# An antibody Fv against a MarR family regulator from Thalassospira

The starting design was an antibody Fv directed at a DNA-binding transcriptional regulator of the MarR family from Thalassospira. Its VH loops rested mainly on helices of the target, while its VL loops reached across the neighbouring strands and turns.

Target sequence: MKSEKSEFDLHRFLPFLMHHASEKVSLGFRDIYRDRYRMTRSEWRVLATLGQYGALTATEIVTHTGLHKTKVSRAVFSIEQRRWLRRAQNENDRRVHRLELTSQGQSAFQSLCEAGVAYDKKVRDFLGDADFKRLSDLLTKLNDL

Starting design: VH: QVQLQESGPGLVKPSETLSLTCTVSGFDIRYAHLHWVRQAPGKGLEWLGVIRLKEGTYYNTPFTSRLTISVDTSKNQFSLKLSSVTAADTAVYYCARNYQSYLDHWGQGTLVTVSS VL: EIVLTQSPDFQSVTPKEKVTITCRASQSVDTNLHWYQQKPDQSPKLLIKHASTLASGIPSRFSGSGSGTDFTLTINSLEAEDAATYYCQQNSGYSWTFGQGTKLEIK

Here is the predicted structure of the unmutated complex.
């Protein structure tokens, strides 16, 4: 009985495909927040996390973003210098501050959300509605590995 | 699209545990912050707590000893358990989804009566 | 805990009137103050977000203003369907809190 050998091809390997697709898609949106606000990717991710969930501690931001705590701290400092976030004391642990967007930060987040919706529409139009939905579902399913 | 629906028994005896389930659809429960809020008859809204991604649960201070919020992602459900109930726990119980700093979608609510 | 105090607790109103409801926070919440409408036997519905932005599908007769600690909800020409209880809400503190509610009834 002959067994067929499977030939490894890096360019068909799912982790490689996902990495390159993610980089390509992410680059298109990065140009928007970089050009509008001179934001880094870490700053955008911290801003978007606070925008998505409301007030959070730095530890919660680390958990949600997967960024190292040093990158979170630097991003929080940069966003705070723009007056886009403020600190409030955590009532359960007074040593830990809750971070939330100010009205200026909320406006910047809203501006980027509108750009994000438009960007997602461009990707959806490129793939077609059915393929976009199928891709989104499959990517979500992969999080269960 | 986004839907939340509470379910559970409408009558609970004093000193027992009130147990409710919220079934969700239209969003990925793993990335959601989900709340329980209750309203006693004729009274205002009272926040009970939230379950957050990977950070676990946060409870309103009066409930920290009696309240457990949990999630079953495989069933798209999250749950509330409130132990040692009294008549003061009679209320409509709502589940709700957190977006930004507000609750953008609410369940229909379910009345739980604590009575002998 | 950030306490939200609404005024008035209750108001009997005539259709077409302008109605003003206030919410005072015990400490600043910037513009992170939201309003909900709850009609009898219904769940609350988001009405105004971030102090002044109407939620999707909310009629333009509703408006909100304020920042910091003092916030106002205005209904510019009351309609009968606006008979409801209105709540403000914040989450700048650890605990999410609601105001005690303002009930509007039609005369």

Residues are numbered sequentially along each chain, not by an antibody scheme. VH Y31, H33, Y99 and Q100 gathered around target Q52, Y53 and G54. VH R52 formed a salt bridge with target E60, and VH R30 another with target D144. The first VL loop met target R86 and the stretch from E100 to S103, and the third met target E91, N92, R98 and E100.

All structures and outcomes here were computational predictions, and none was confirmed by experiment. Each variant was built on, and compared with, the best design so far, called the template.

## 1. VH position 33

With H to Y at position 33 of VH, the modelled interface deteriorated sharply. The histidine, in CDR-H1, had lain against target Y53 and hydrogen-bonded to target H64. The variant could not be placed reliably on the target, so the cause remained unclear, and the starting design stayed the template.

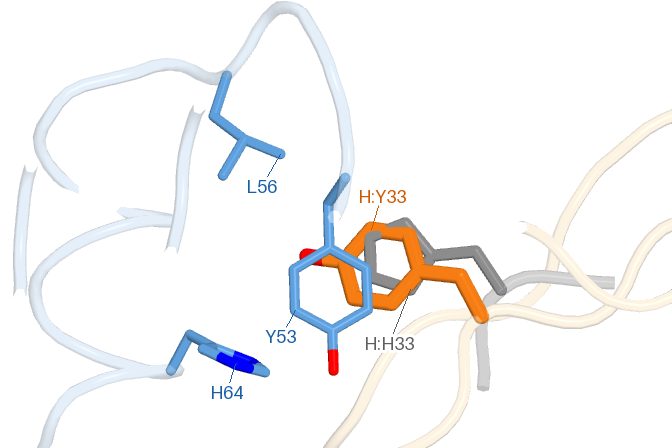
VH H to Y at position 33 beside target Y53, L56 and H64, with the old side chain in gray, the new one in orange and target residues in blue. Each close-up shows one of several predicted models, with close polar atoms joined by dashes; some don't hold up in repeat predictions, and the text doesn't count them.

## 2. VH position 55 and VL position 28

Combining E to Y at position 55 of VH with S to D at position 28 of VL caused a large deterioration in the modelled interface. VH E55 had rested against target E60, and the backbone of VL S28 had bonded to target R86. No dependable arrangement emerged to show which mutation was responsible, and both were dropped.

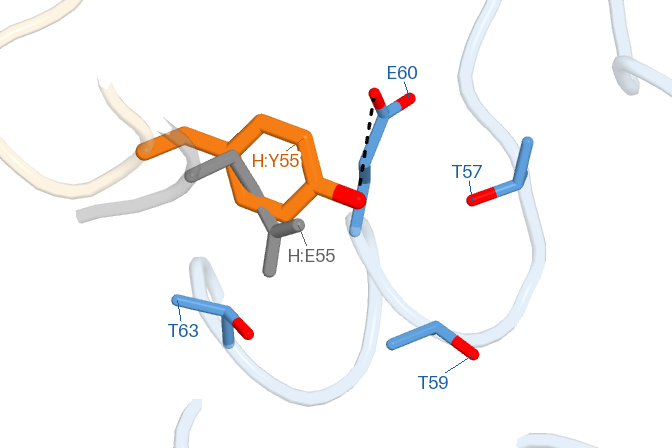
VH E to Y at position 55, near target T57, T59, E60 and T63.

## 3. VH position 33 and VL position 94

This variant paired H to Y at position 33 of VH with Y to S at position 94 of VL, and the modelled interface deteriorated. VL Y94, in CDR-L3, had packed and hydrogen-bonded against target E91 and N92. Serine offers far less surface, but the variant's placement was uncertain and the two effects could not be separated. Neither mutation was kept.

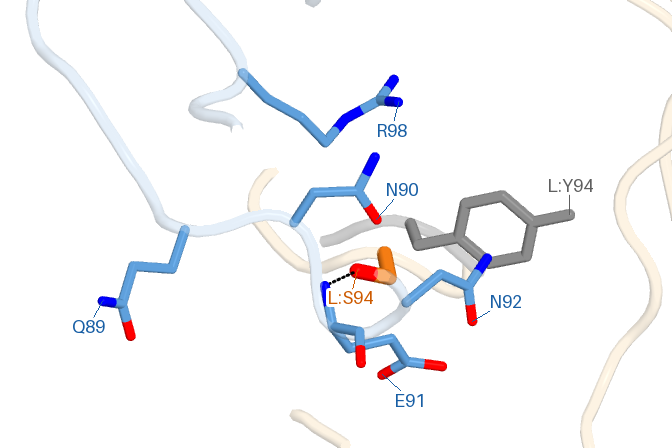
VL Y to S at position 94, near target N90, E91, N92 and R98.

## 4. VH position 31

Y to F at position 31 of VH improved the modelled interface, and the variant became the template. Both residues hydrogen-bonded to target Y53 through their backbone, so the contacts did not explain the gain. Possibly the site suited a less polar ring, since the tyrosine hydroxyl had no evident partner on the target.

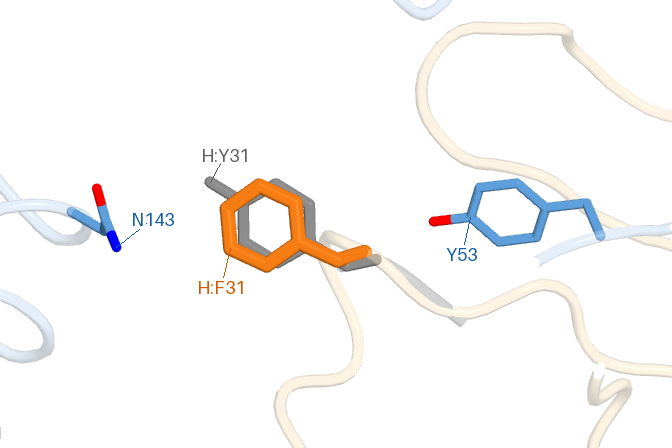
VH Y to F at position 31, with target Y53 and N143.

## 5. VH position 33

H to Y at position 33 of VH was tried on the new template, and the modelled interface deteriorated severely. Here the histidine had simply leaned on target Y53, while the tyrosine variant again had no trustworthy placement. VH F31 was evidently not enough to accommodate the mutation, which was discarded.

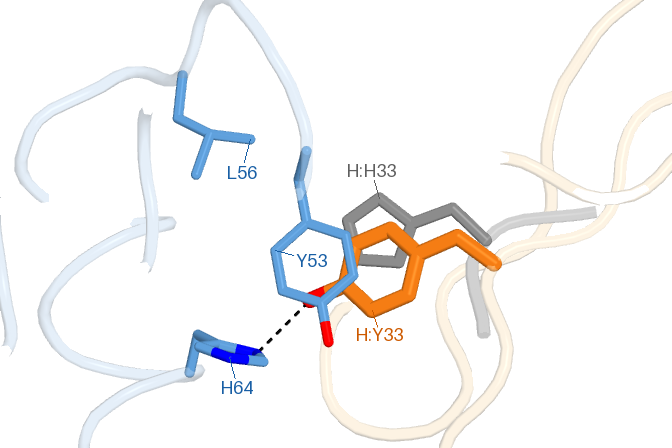
VH H to Y at position 33, among target Y53, L56 and H64.

## 6. VH position 53

L to P at position 53 of VH left the modelled interface essentially unchanged. Neither residue kept a lasting contact with the target from this CDR-H2 site, which may explain the tolerance. The adjacent VH R52 came near the similarly charged target R98. The template was retained.

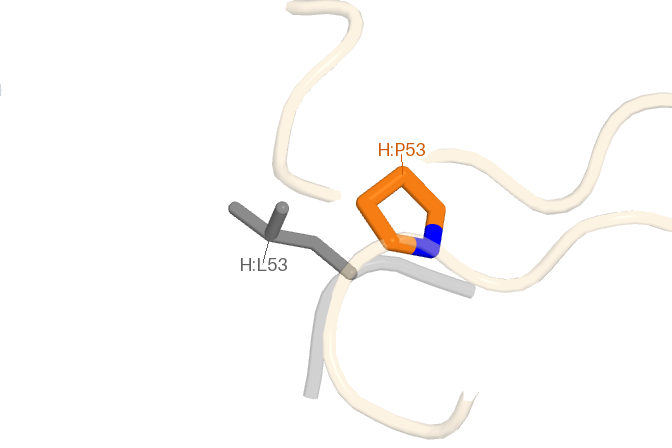
VH L to P at position 53, with no target residue close enough to be drawn.

## 7. VH positions 53 and 55

When L to P at position 53 of VH was joined by E to L at position 55 of VH, the modelled interface improved. Both mutations entered the template.

VH E55 had lain against target E60, T63 and H64, with a hydrogen bond to the histidine. Leucine gave up that bond but kept the packing, while the proline only grazed target H64. Elsewhere, target R98 gained a hydrogen bond from the VL N91 side chain and packing from VL Y94.

Since proline alone had been neutral, the gain pointed to the leucine, by itself or in concert with proline. It plausibly covered the same patch without holding a negative charge beside target E60.

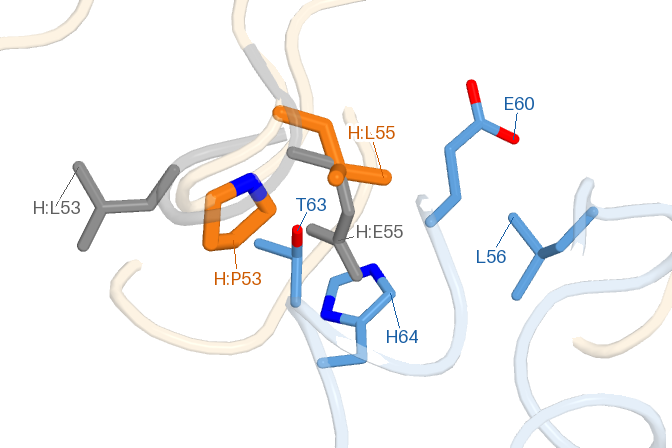
VH E to L at position 55 and L to P at position 53, with target L56, E60, T63 and H64.

## 8. VL position 91

After N to L at position 91 of VL, the modelled interface deteriorated. Asparagine had bonded to target R98 through both backbone and side chain, whereas leucine merely brushed target A55 and E100. VL N32 also lost its hydrogen bond to target E100. A hydrophobic side chain seemed ill suited to this polar network, and asparagine stayed.

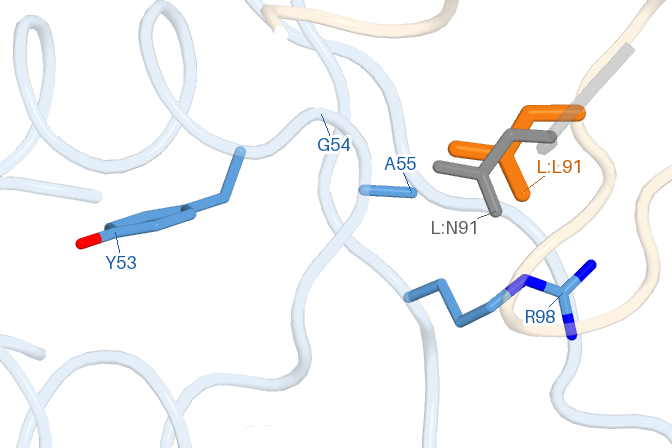
VL N to L at position 91, near target Y53, G54, A55 and R98.

## 9. VL position 94

Y to F at position 94 of VL made the modelled interface deteriorate and was not kept. The ring still lay against target N90 and R98 and now also reached T57. Farther away, VH Q100 exchanged its bonds to target G54 and Q106 for contacts with F109 and Q110, and VL D30 drew away from target R86. Removing the hydroxyl may therefore have shifted how the whole Fv sat.

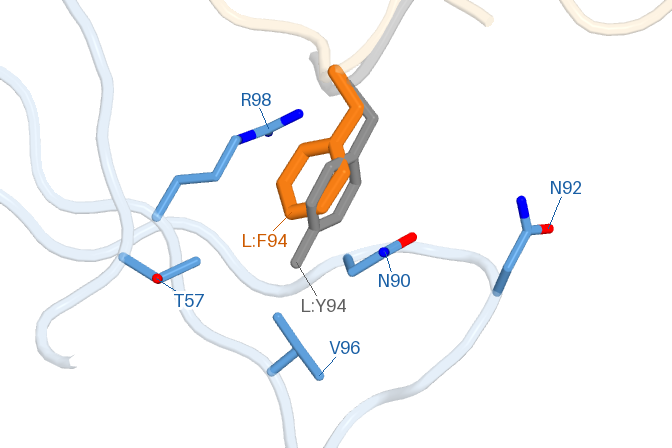
VL Y to F at position 94, with target T57, N90, N92 and R98.

## 10. VH positions 33 and 98

H to Y at position 33 and N to Q at position 98, both in VH, together improved the modelled interface and were carried forward. Tyrosine reproduced the histidine's contacts, packing against target Y53 and H64 and bonding to H64. In CDR-H3, asparagine had only skimmed target Q52 and Y53, but the longer glutamine hydrogen-bonded to the Y53 backbone. The bonds from VH Q100 to target G54 and from the VL N91 side chain to target R98 were lost.

The acceptance of tyrosine apparently depended on its surroundings. Either the glutamine or the earlier CDR-H2 mutations could have made the difference, and neither new mutation could be credited alone.

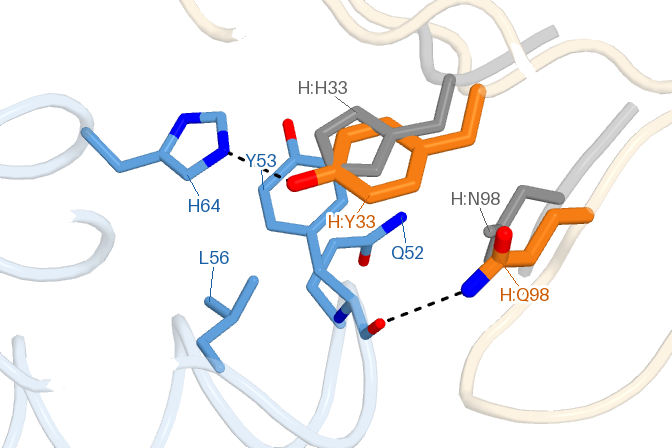
VH H to Y at position 33 and N to Q at position 98, with target Q52, Y53, L56 and H64.

## 11. VH position 30

R to H at position 30 of VH made no appreciable difference to the modelled interface. Arginine had formed a salt bridge with target D144, packed against N143 and bonded to the T140 backbone. Histidine kept the packing and hydrogen-bonded to target D144, as VH T73 now did, while VH K54 left target T63. The new bonds may have offset the losses. Arginine remained in the template.

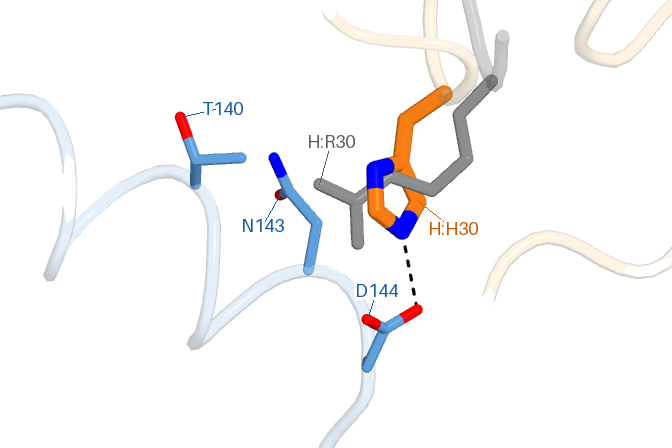
VH R to H at position 30, beside target T140, N143 and D144.

## 12. VH position 53

P to F at position 53 of VH brought a steep deterioration of the modelled interface. Proline had lightly touched target H64, and phenylalanine found no stable partner. Although VH Y58 gained a hydrogen bond to target E60, that glutamate lost its salt bridge with VH R52 and its packing with VH L55, and VH K54 parted from target T63. The bulky ring probably displaced CDR-H2 in a way that leucine and proline had not. Proline was retained.

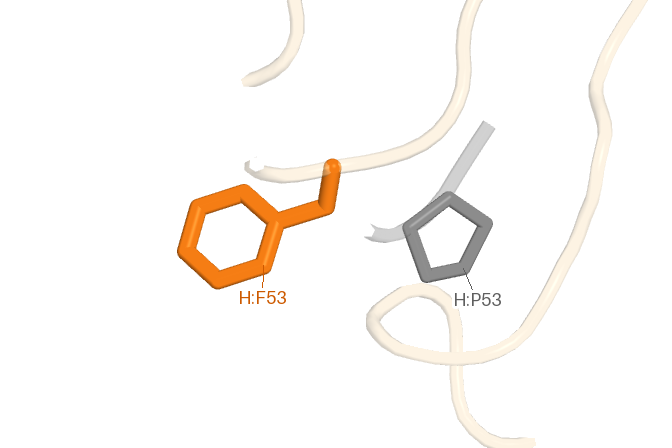
VH P to F at position 53, where no target residue lay near enough to be shown.

## 13. VH position 33 and VL position 91

With Y to V at position 33 of VH and N to D at position 91 of VL, the modelled interface held about level, and the template stood. Valine kept contact with target Y53 but not H64. Aspartate preserved the backbone bond to target R98 and added a bond to the A55 backbone, while placing its charge near target E100.

Elsewhere, VH K54 moved from target T63 to the H64 backbone and VL Y94 reached target T57, while VH R30 and F31 lost their respective contacts with target N143 and Y53. Gains and losses may have cancelled.

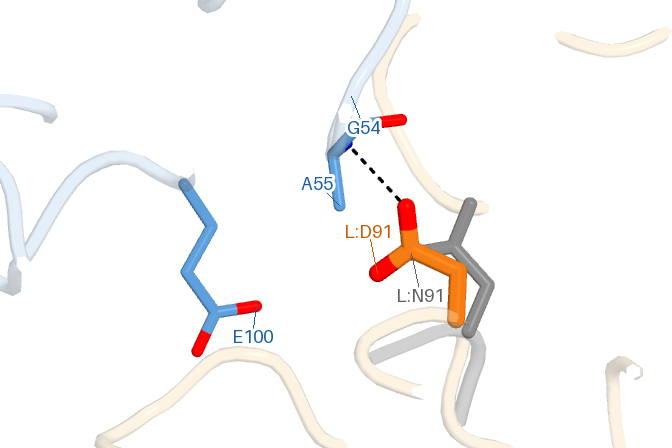
VL N to D at position 91, near target G54, A55 and E100.

## 14. VL position 28

On its own, S to D at position 28 of VL left the modelled interface much as it was and was not adopted. The bond to target R86 came from the backbone in both cases, and aspartate added no salt bridge. This cast suspicion on VH Y55 in variant 2, although the template had since changed.

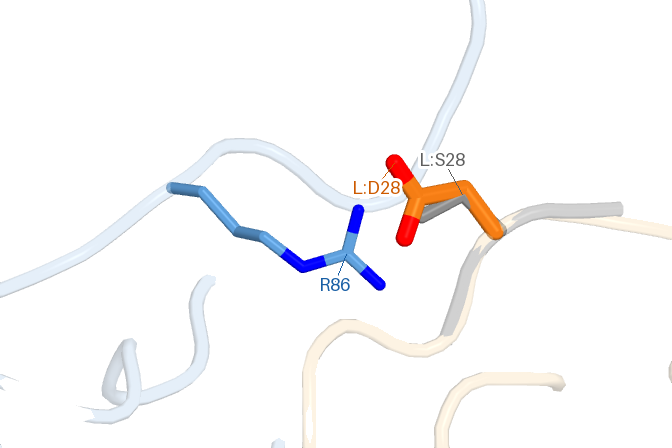
VL S to D at position 28, next to target R86.

## 15. VH position 100

Following Q to S at position 100 of VH, the modelled interface improved, and serine joined the template. Glutamine had made a backbone-to-backbone bond with target Q52 and a side-chain bond to Q106. Serine lost the latter but paired its backbone with those of both Q52 and G54. The smaller side chain presumably let CDR-H3 settle more closely against the target's main chain.

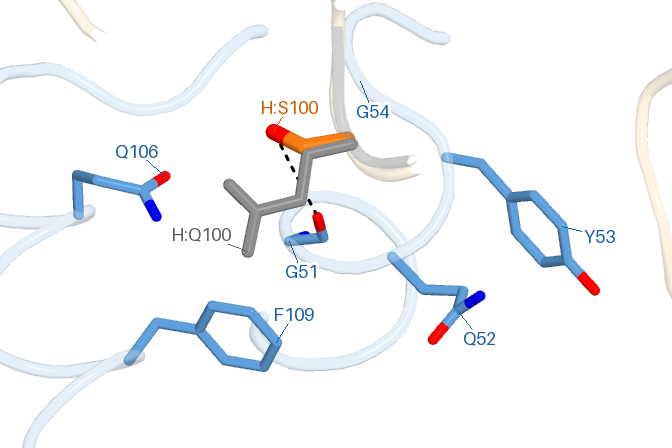
VH Q to S at position 100, with target Q52, Y53, G54 and Q106.

## 16. VH position 30

R to K at position 30 of VH neither improved nor worsened the modelled interface noticeably. Lysine made only glancing contact with target N143 and D144, without arginine's salt bridge or its bond to T140. Those interactions thus appeared to contribute little. The template kept arginine.

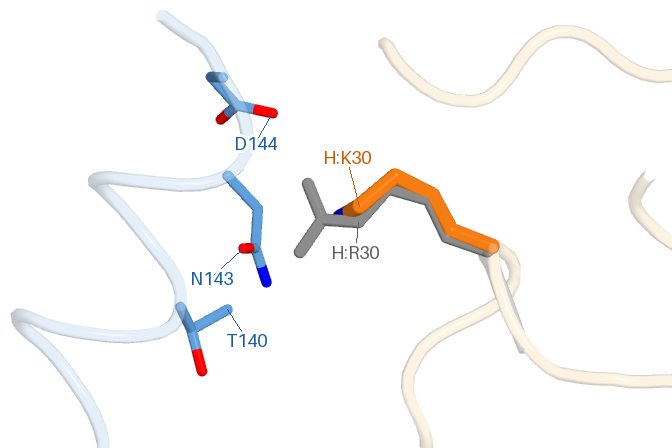
VH R to K at position 30, near target T140, N143 and D144.

## 17. VH positions 31 and 52

This variant carried F to Y at position 31 and R to Y at position 52, both in VH, and its modelled interface deteriorated. VH position 31 kept its backbone bond to target Y53. VH Y52 traded the salt bridge with target E60 for packing and a hydrogen bond at H64, while VH Y58 bonded to E60 and VH R30 slipped off target N143. Both the lost charge pair and the reversal of an earlier gain could have contributed, and neither mutation was kept.

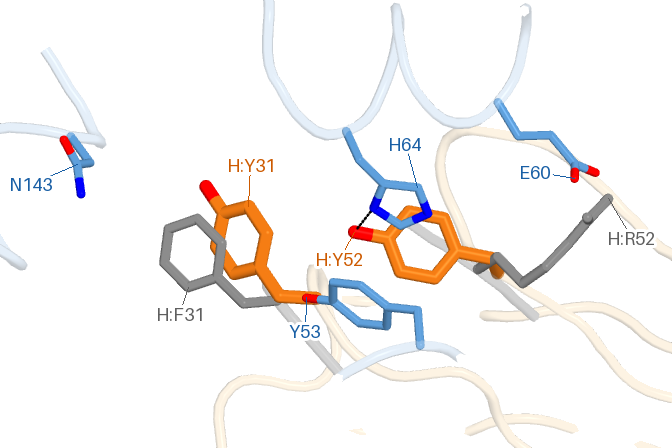
VH R to Y at position 52 and F to Y at position 31, with target Y53, E60, H64 and N143.

## The final design and what the target favored

Variant 15 was the best design, with a modelled interface greatly improved over the start. It carried F31, Y33, P53, L55, Q98 and S100 in VH, and VL was unchanged.

Final design: VH: QVQLQESGPGLVKPSETLSLTCTVSGFDIRFAYLHWVRQAPGKGLEWLGVIRPKLGTYYNTPFTSRLTISVDTSKNQFSLKLSSVTAADTAVYYCARQYSSYLDHWGQGTLVTVSS VL: EIVLTQSPDFQSVTPKEKVTITCRASQSVDTNLHWYQQKPDQSPKLLIKHASTLASGIPSRFSGSGSGTDFTLTINSLEAEDAATYYCQQNSGYSWTFGQGTKLEIK

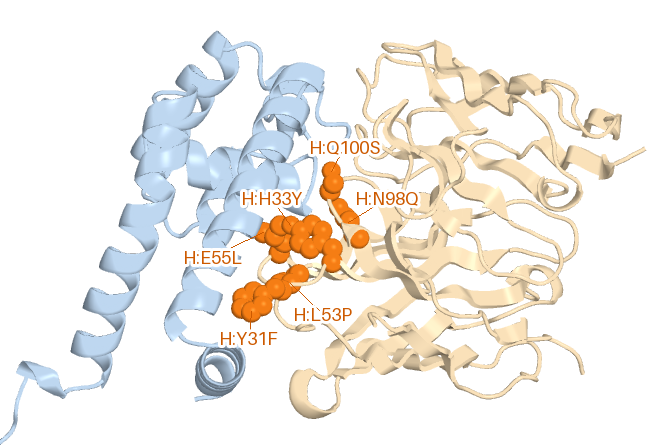
The whole final complex, with the target in pale blue, the binder in pale orange and the side chains that differ from the start as orange spheres.

The predictions favored a close VH fit around target Q52, Y53 and G54, using a small serine at position 100, phenylalanine at 31, and tyrosine at 33 together with glutamine at 98. At target E60, T63 and H64, they favored a positive arginine at VH 52 and an uncharged, aliphatic leucine at VH 55, accompanied by proline at VH 53.

In VL, they favored keeping the polar contacts of N32, N91 and S92 with target R98 and E100, along with tyrosine at 94. VH 30 and VL 28 tolerated the substitutions tried singly. The predictions argued against phenylalanine at VH 53 or VL 94, leucine at VL 91, tyrosine at VH 33 without the accompanying VH mutations and, less certainly, tyrosine at VH 52 or 55.